A valine on one strand of the target, an ATPase/permease component from Paenibacillus, draws contacts from two loops of the nanobody examined here. All structures and effects on binding described below are computed; none is measured.

Target sequence: MNYRKHRRQIEKTYEDKATISRYGKVKKPNGETKNELAPVYVDQSCRISQKALAVNGQREAQNEISYETKLFIAPELVIMQGDTVEVTRGHTKTTYKAGEPFPYPTHQEVILQKKDKA

Starting nanobody: EVQLVESGGGLVQAGGSLRLSCAASGFTVSGKNSYWYRQAPGKEREWVAAIYSNGRISYADSVKGRFTISRDNSKNTVYLQMNSLKPEDTAVYYCNVVELTGGYLLPNYWGQGTQVTVSS

Numbering is sequential along each chain, without an antibody scheme. That valine, target V40, meets binder L100 in CDR3, while its backbone hydrogen-bonds to N33 and Y35 in CDR1. In CDR2, Y52, R56 and S58 hydrogen-bond to target Q44. Framework W47 rests against target V42 and D43, and framework D61 forms a salt bridge with target K17. All changes are in the binder, and each trial is compared with the parent sequence, the best design so far.

Trial 1, N33->Y/G103->Y/L105->P, gives much weaker predicted binding. In the parent sequence, N33 bonds to target V40, G103 grazes target R22, and L105 pairs its backbone with that of target K25. The variant has no reliable pose, leaving the cause open.

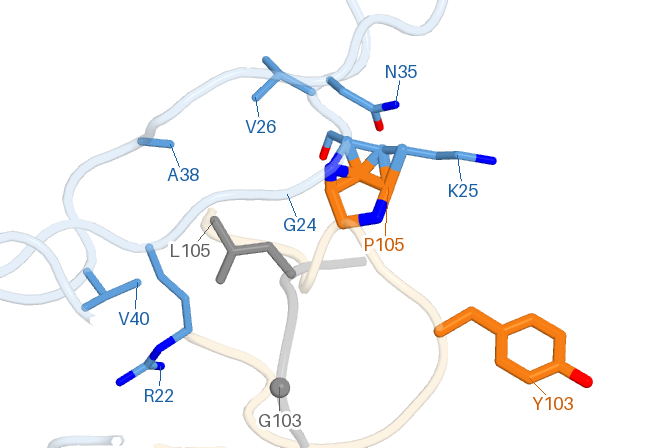
L105->P/G103->Y near target R22, G24, K25 and A38, with old side chains gray, new ones orange and target residues blue. Only one of the repeated predictions is pictured each time, with dashes for its possible hydrogen bonds; a bond that most other predictions lack is treated as absent in the text.

With Y35->R/Y52->P/G102->N, trial 2 is predicted to bind much more weakly. Both replaced tyrosines hydrogen-bond to the target backbone, at V40 and V42. The new contacts are uncertain, but proline has no side-chain group able to make such a bond.

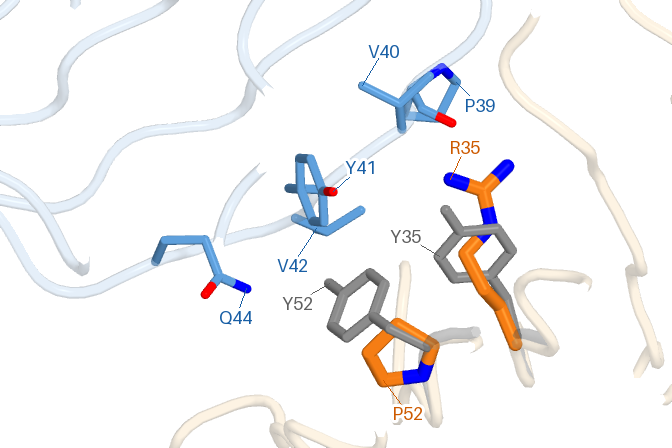
Y35->R/Y52->P, overlaid on the parent pose, beside target V40, Y41 and V42.

Predicted binding is weaker for L100->F/L105->P/L106->V in trial 3. Of these CDR3 leucines, L100 covers target V40, L105 lies against target G24 and A38, and L106 only brushes target K25. The altered loop cannot be placed with confidence.

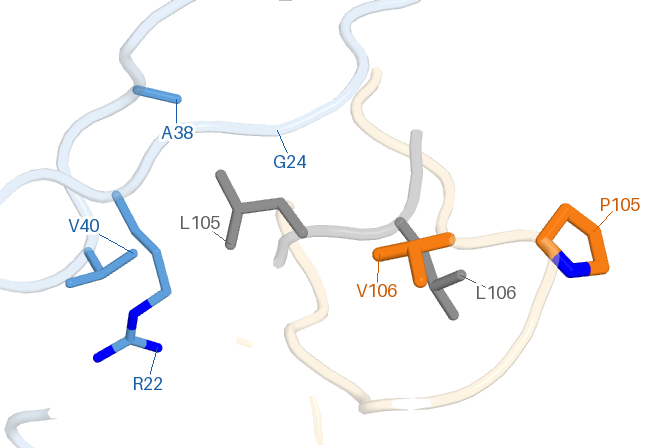
L105->P/L106->V on the parent pose, near target R22, G24, A38 and V40.

Trial 4 introduces Y52->F/R56->L/N108->D, and predicted binding is far weaker. N108 is peripheral, but Y52 and R56 both bond to target Q44, which phenylalanine and leucine side chains cannot do. That loss may matter, although no dependable pose confirms it.

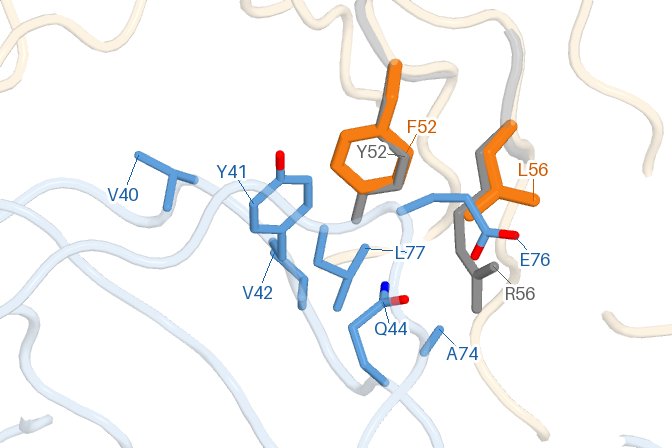
Y52->F/R56->L on the parent pose, with target Y41, Q44 and L77.

N33->D/Y52->R/L106->I, in trial 5, makes predicted binding much weaker. L106 has little contact to lose, whereas N33 and Y52 bond to the target backbone. Charged groups may be costly to bury there, but their placement is unresolved.

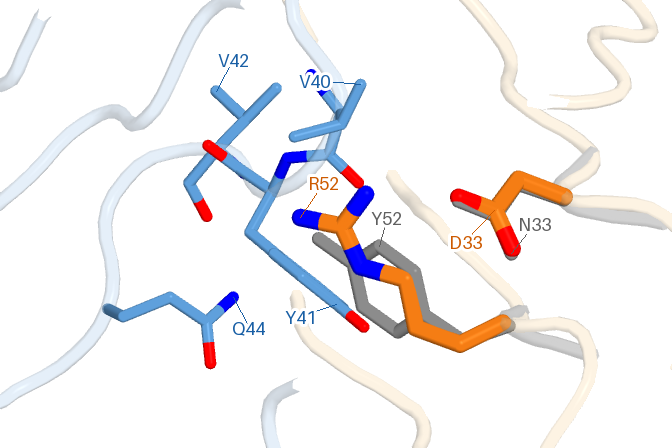
Y52->R/N33->D on the parent pose, facing target V40, Y41, V42 and Q44.

In trial 6, N33->L/Y104->V/L105->I yields far weaker predicted binding. Leucine lacks the amide through which N33 reaches target V40, and two beta-branched residues enter the stretch beside target G24 and K25. No trustworthy pose distinguishes these effects.

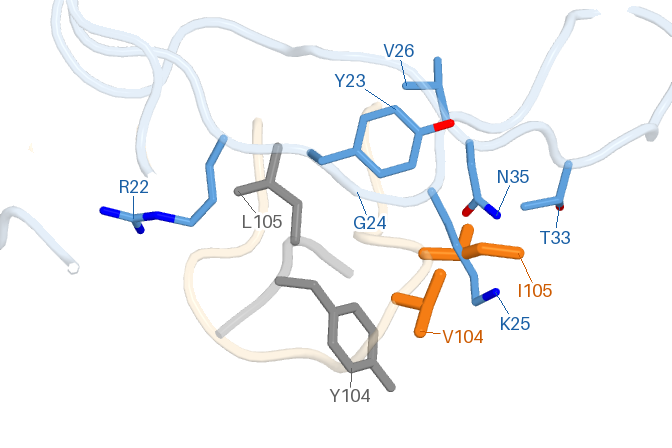
L105->I/Y104->V on the parent pose, alongside target R22, G24 and K25.

For trial 7, Y52->T/L100->Q/L105->F, predicted binding is much weaker. The changes remove the ring lying on target Y41, make a partner of target V40 polar, and enlarge the side chain beside target A38. Poorer nonpolar packing is plausible, though the geometry is uncertain.

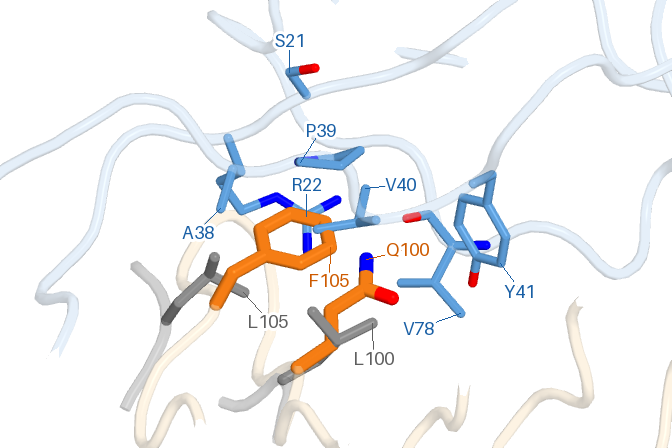
L105->F/L100->Q on the parent pose, around target R22, A38 and V40.

Trial 8 combines N33->Q/G102->N/L105->P and is predicted to bind more weakly. Glutamine lengthens the amide side chain that bonds to target V40, proline restricts the backbone near target K25, and G102 has no lasting contact. Without a reliable pose, none can be singled out.

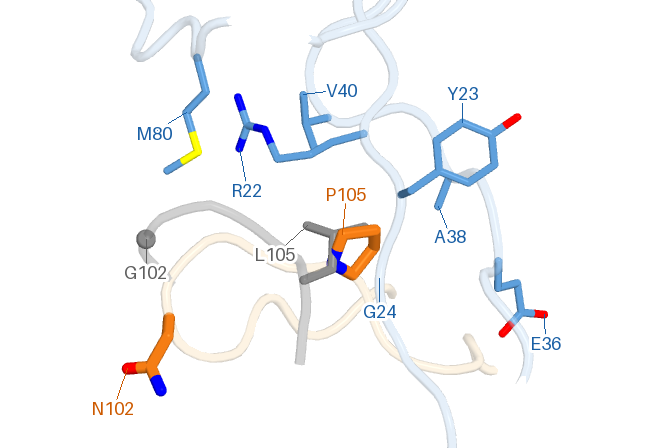
L105->P/G102->N near target R22, G24, A38 and M80.

Y52->N/R56->S/S58->E leaves predicted binding far weaker in trial 9. All three binder partners of target Q44 are replaced together, which probably disrupts that hydrogen-bond network; the new arrangement is undetermined.

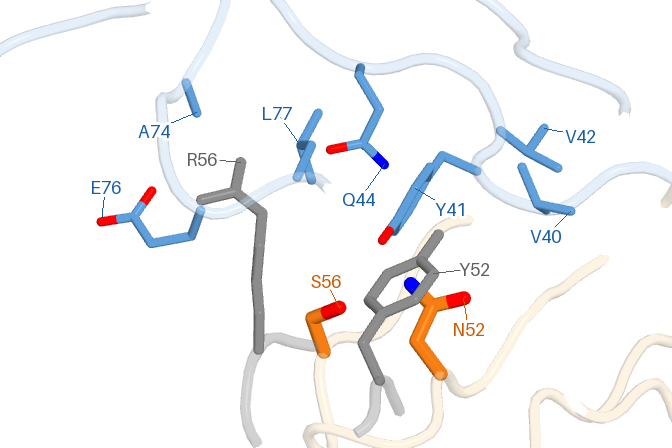
Y52->N/R56->S beside target Y41, Q44 and L77.

In trial 10, G103->N/L105->Q/L106->V gives weaker predicted binding. G103 and L106 only skim the target, so losing the leucine against target G24 and A38 is one possible cause, but the variant has no well-defined pose.

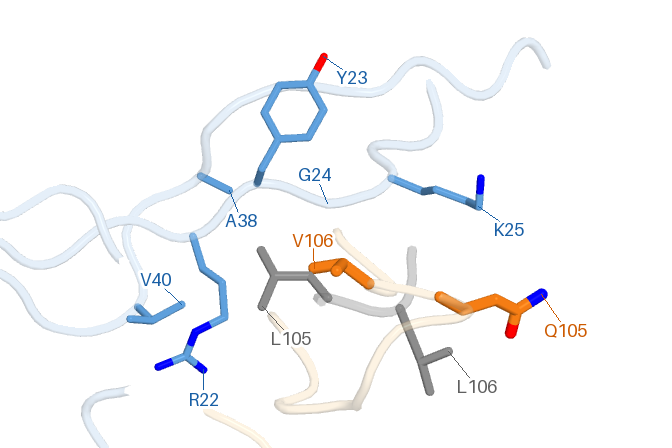
L105->Q/L106->V on the parent pose, with target G24, K25 and A38.

Trial 11, N33->L/Y104->W, has much weaker predicted binding. The side-chain bond to target V40 becomes impossible, and a larger ring replaces one that lightly touches target R22. Either could contribute, and the pose is too uncertain to decide.

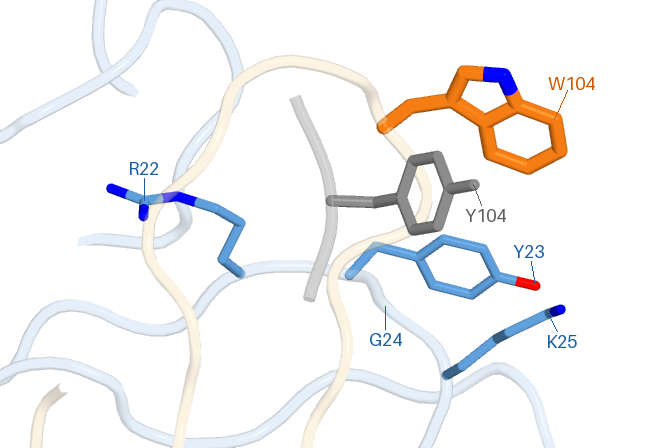
Y104->W near target R22, Y23, G24 and K25.

With V98->L/L105->P/L106->V in trial 12, predicted binding is stronger. L98 reaches target V40, where V98 had no stable contact. P105 keeps the leucine's contacts and adds target R22, Y23 and V40, while V106 settles against target G24 and K25. Binder Y104 gains packing on target R22, and binder N108 engages target K25 and V26. Trial 3 shares P105 and V106, so the difference lies in adding L98, retaining L100, or both. This variant becomes the parent sequence.

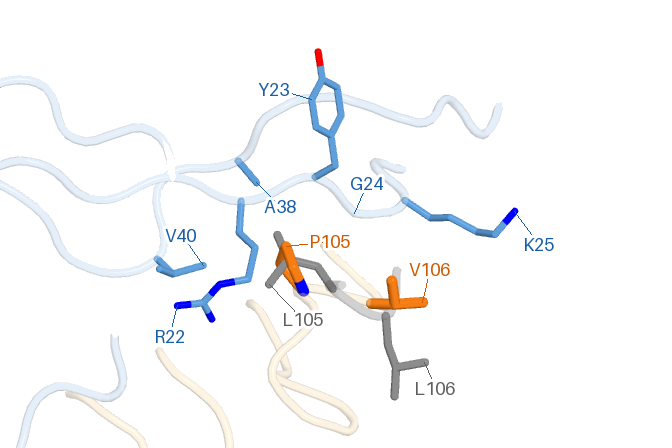
L105->P/L106->V against target R22, G24, K25 and V40.

Trial 13 applies N33->Y/L100->F/G103->Y, giving far weaker predicted binding. In the parent sequence, N33 now only grazes target V40, L100 packs against it, and the G103 backbone bonds to target R22. Three added rings might crowd this region, but no reliable pose shows it.

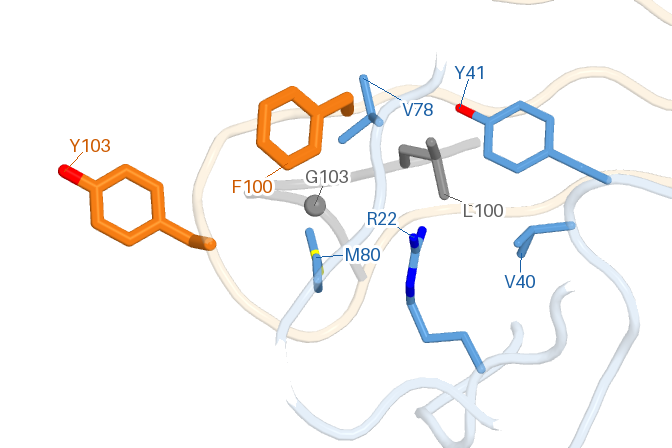
L100->F/G103->Y among target R22, V40, Y41 and V78.

After Y35->I/R56->I/N108->W in trial 14, predicted binding is weaker. W108 adds packing on target E36, A38 and P39 but loses a backbone bond to target K27. I35 gives up the hydrogen bond to target V40, and I56 the one to target Q44. The extra packing apparently does not repay those losses.

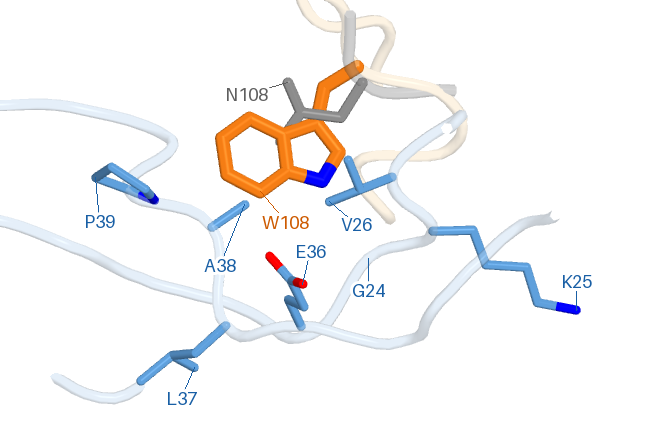
N108->W beside target V26, E36, A38 and P39.

Y52->T/L98->I/Y104->I, trial 15, is predicted to bind much more weakly. The original residues cover target Y41, V40, and the R22 and M80 pair, respectively. Their beta-branched replacements may fit these surfaces less well, although the new contacts are unknown.

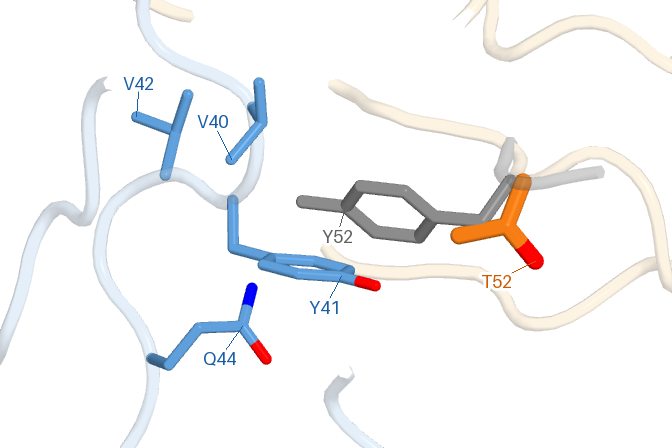
Y52->T on the parent pose, near target Y41, V42 and Q44.

In trial 16, N33->Y/G103->Y/P107->G makes predicted binding much stronger. Y33 turns a marginal contact with target V40 into packing, and Y103 keeps the backbone bond to target R22 while reaching target V78. G107, like the proline before it, hardly meets the target, but binder V106 and N108 gain hydrogen bonds to target K27 and E36. Binder L100 and P105 lose some packing. Trial 13 has the same tyrosines, so they appear to need the flexibility of G107, leucine rather than phenylalanine at 100, or both. All three changes are carried forward.

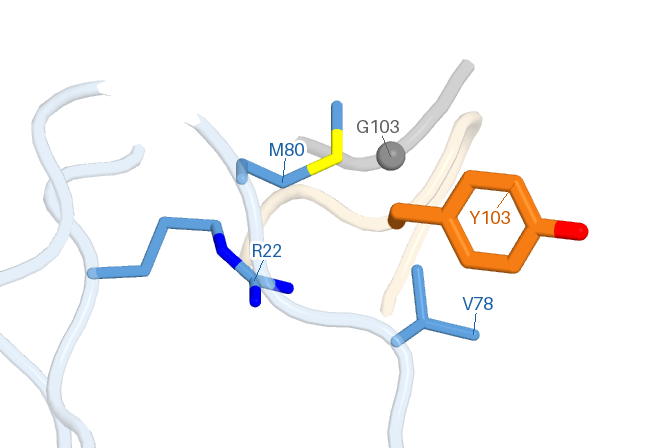
G103->Y with target R22, V78 and M80.

Trial 17, R56->S/T101->E, leaves predicted binding essentially unchanged. Serine loses the arginine's contacts with target Q44 and L77, and position 101 has no persistent contact before or after. R56 therefore seems dispensable here. The parent sequence is retained.

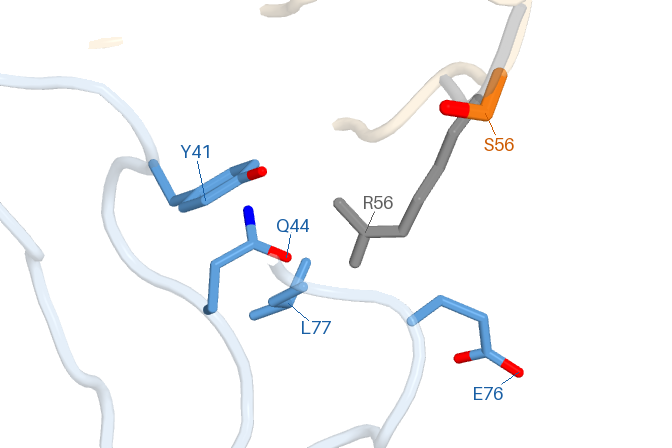
R56->S near target Y41, Q44, E76 and L77.

For L98->K/G107->F/N108->D in trial 18, predicted binding is far weaker. Lysine brings charge to a position packed against target A38 and V40, aspartate may repel target E36, the partner of N108, and phenylalanine removes glycine's flexibility. With no dependable pose, each remains a candidate explanation.

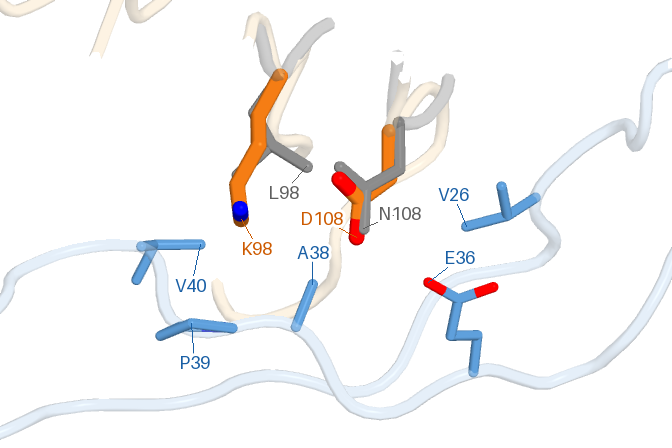
L98->K/N108->D on the parent pose, with target E36, A38 and V40.

Trial 19 makes R56->G/L98->M, and predicted binding is stronger. G56 drops the contacts with target Q44 and L77, while M98 keeps target A38 but leaves V40. Binder L100 regains target V40, and binder Y33 adds a hydrogen bond to target Y41. The changed residues' own contacts do not explain the gain, which may come from their neighbours settling. Both changes are kept.

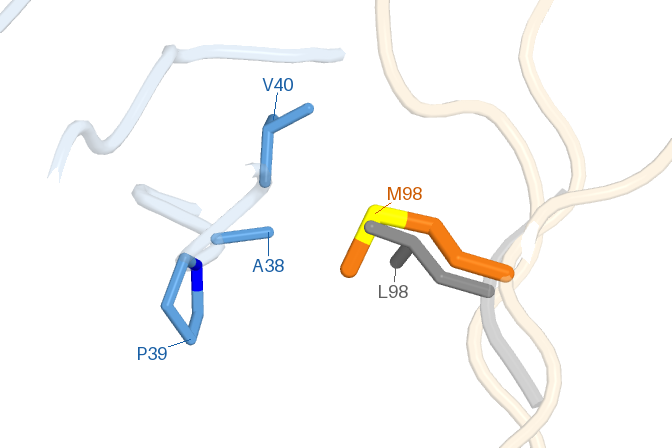
L98->M beside target A38, P39 and V40.

The best design overall carries N33->Y/R56->G/V98->M/G103->Y/L105->P/L106->V/P107->G. Its interface is confidently modelled, and its predicted binding is much stronger than that of the starting nanobody.

Final sequence: EVQLVESGGGLVQAGGSLRLSCAASGFTVSGKYSYWYRQAPGKEREWVAAIYSNGGISYADSVKGRFTISRDNSKNTVYLQMNSLKPEDTAVYYCNVMELTGYYPVGNYWGQGTQVTVSS

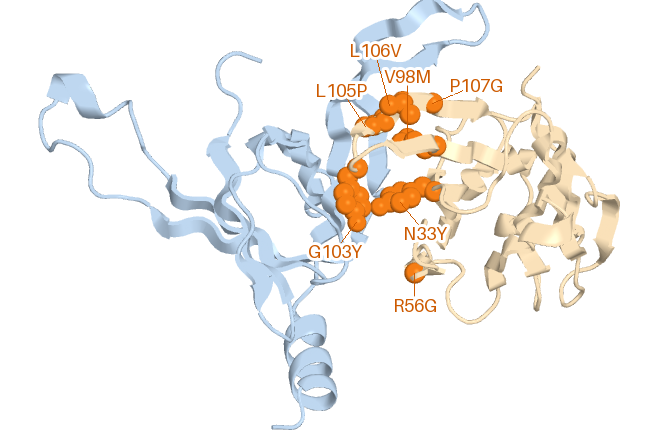
The whole final complex, with the target pale blue, the binder pale orange and side chains that differ from the start as orange spheres.

The predictions favor a binder that covers the target from A38 to D43 with aromatic and nonpolar side chains: tyrosines at 33, 35 and 52, tryptophan at 47, methionine or leucine at 98, and leucine at 100. Binder S58 and D61 supply polar partners for target Q44 and K17. In CDR3, they favor tyrosines at 103 and 104 against target V78, R22 and M80, followed by proline, valine and glycine, with the backbone of 105 and 106 bonding to target K25 and K27. Position 56 needs no side chain.

The predictions disfavor replacing binder Y35, Y52 or L100, or introducing charge beside target V40. Every such variant is predicted to bind more weakly, though always alongside other changes. Context also matters: all three changes of trial 1 appear in the best design, so the favored residues are best treated as a set.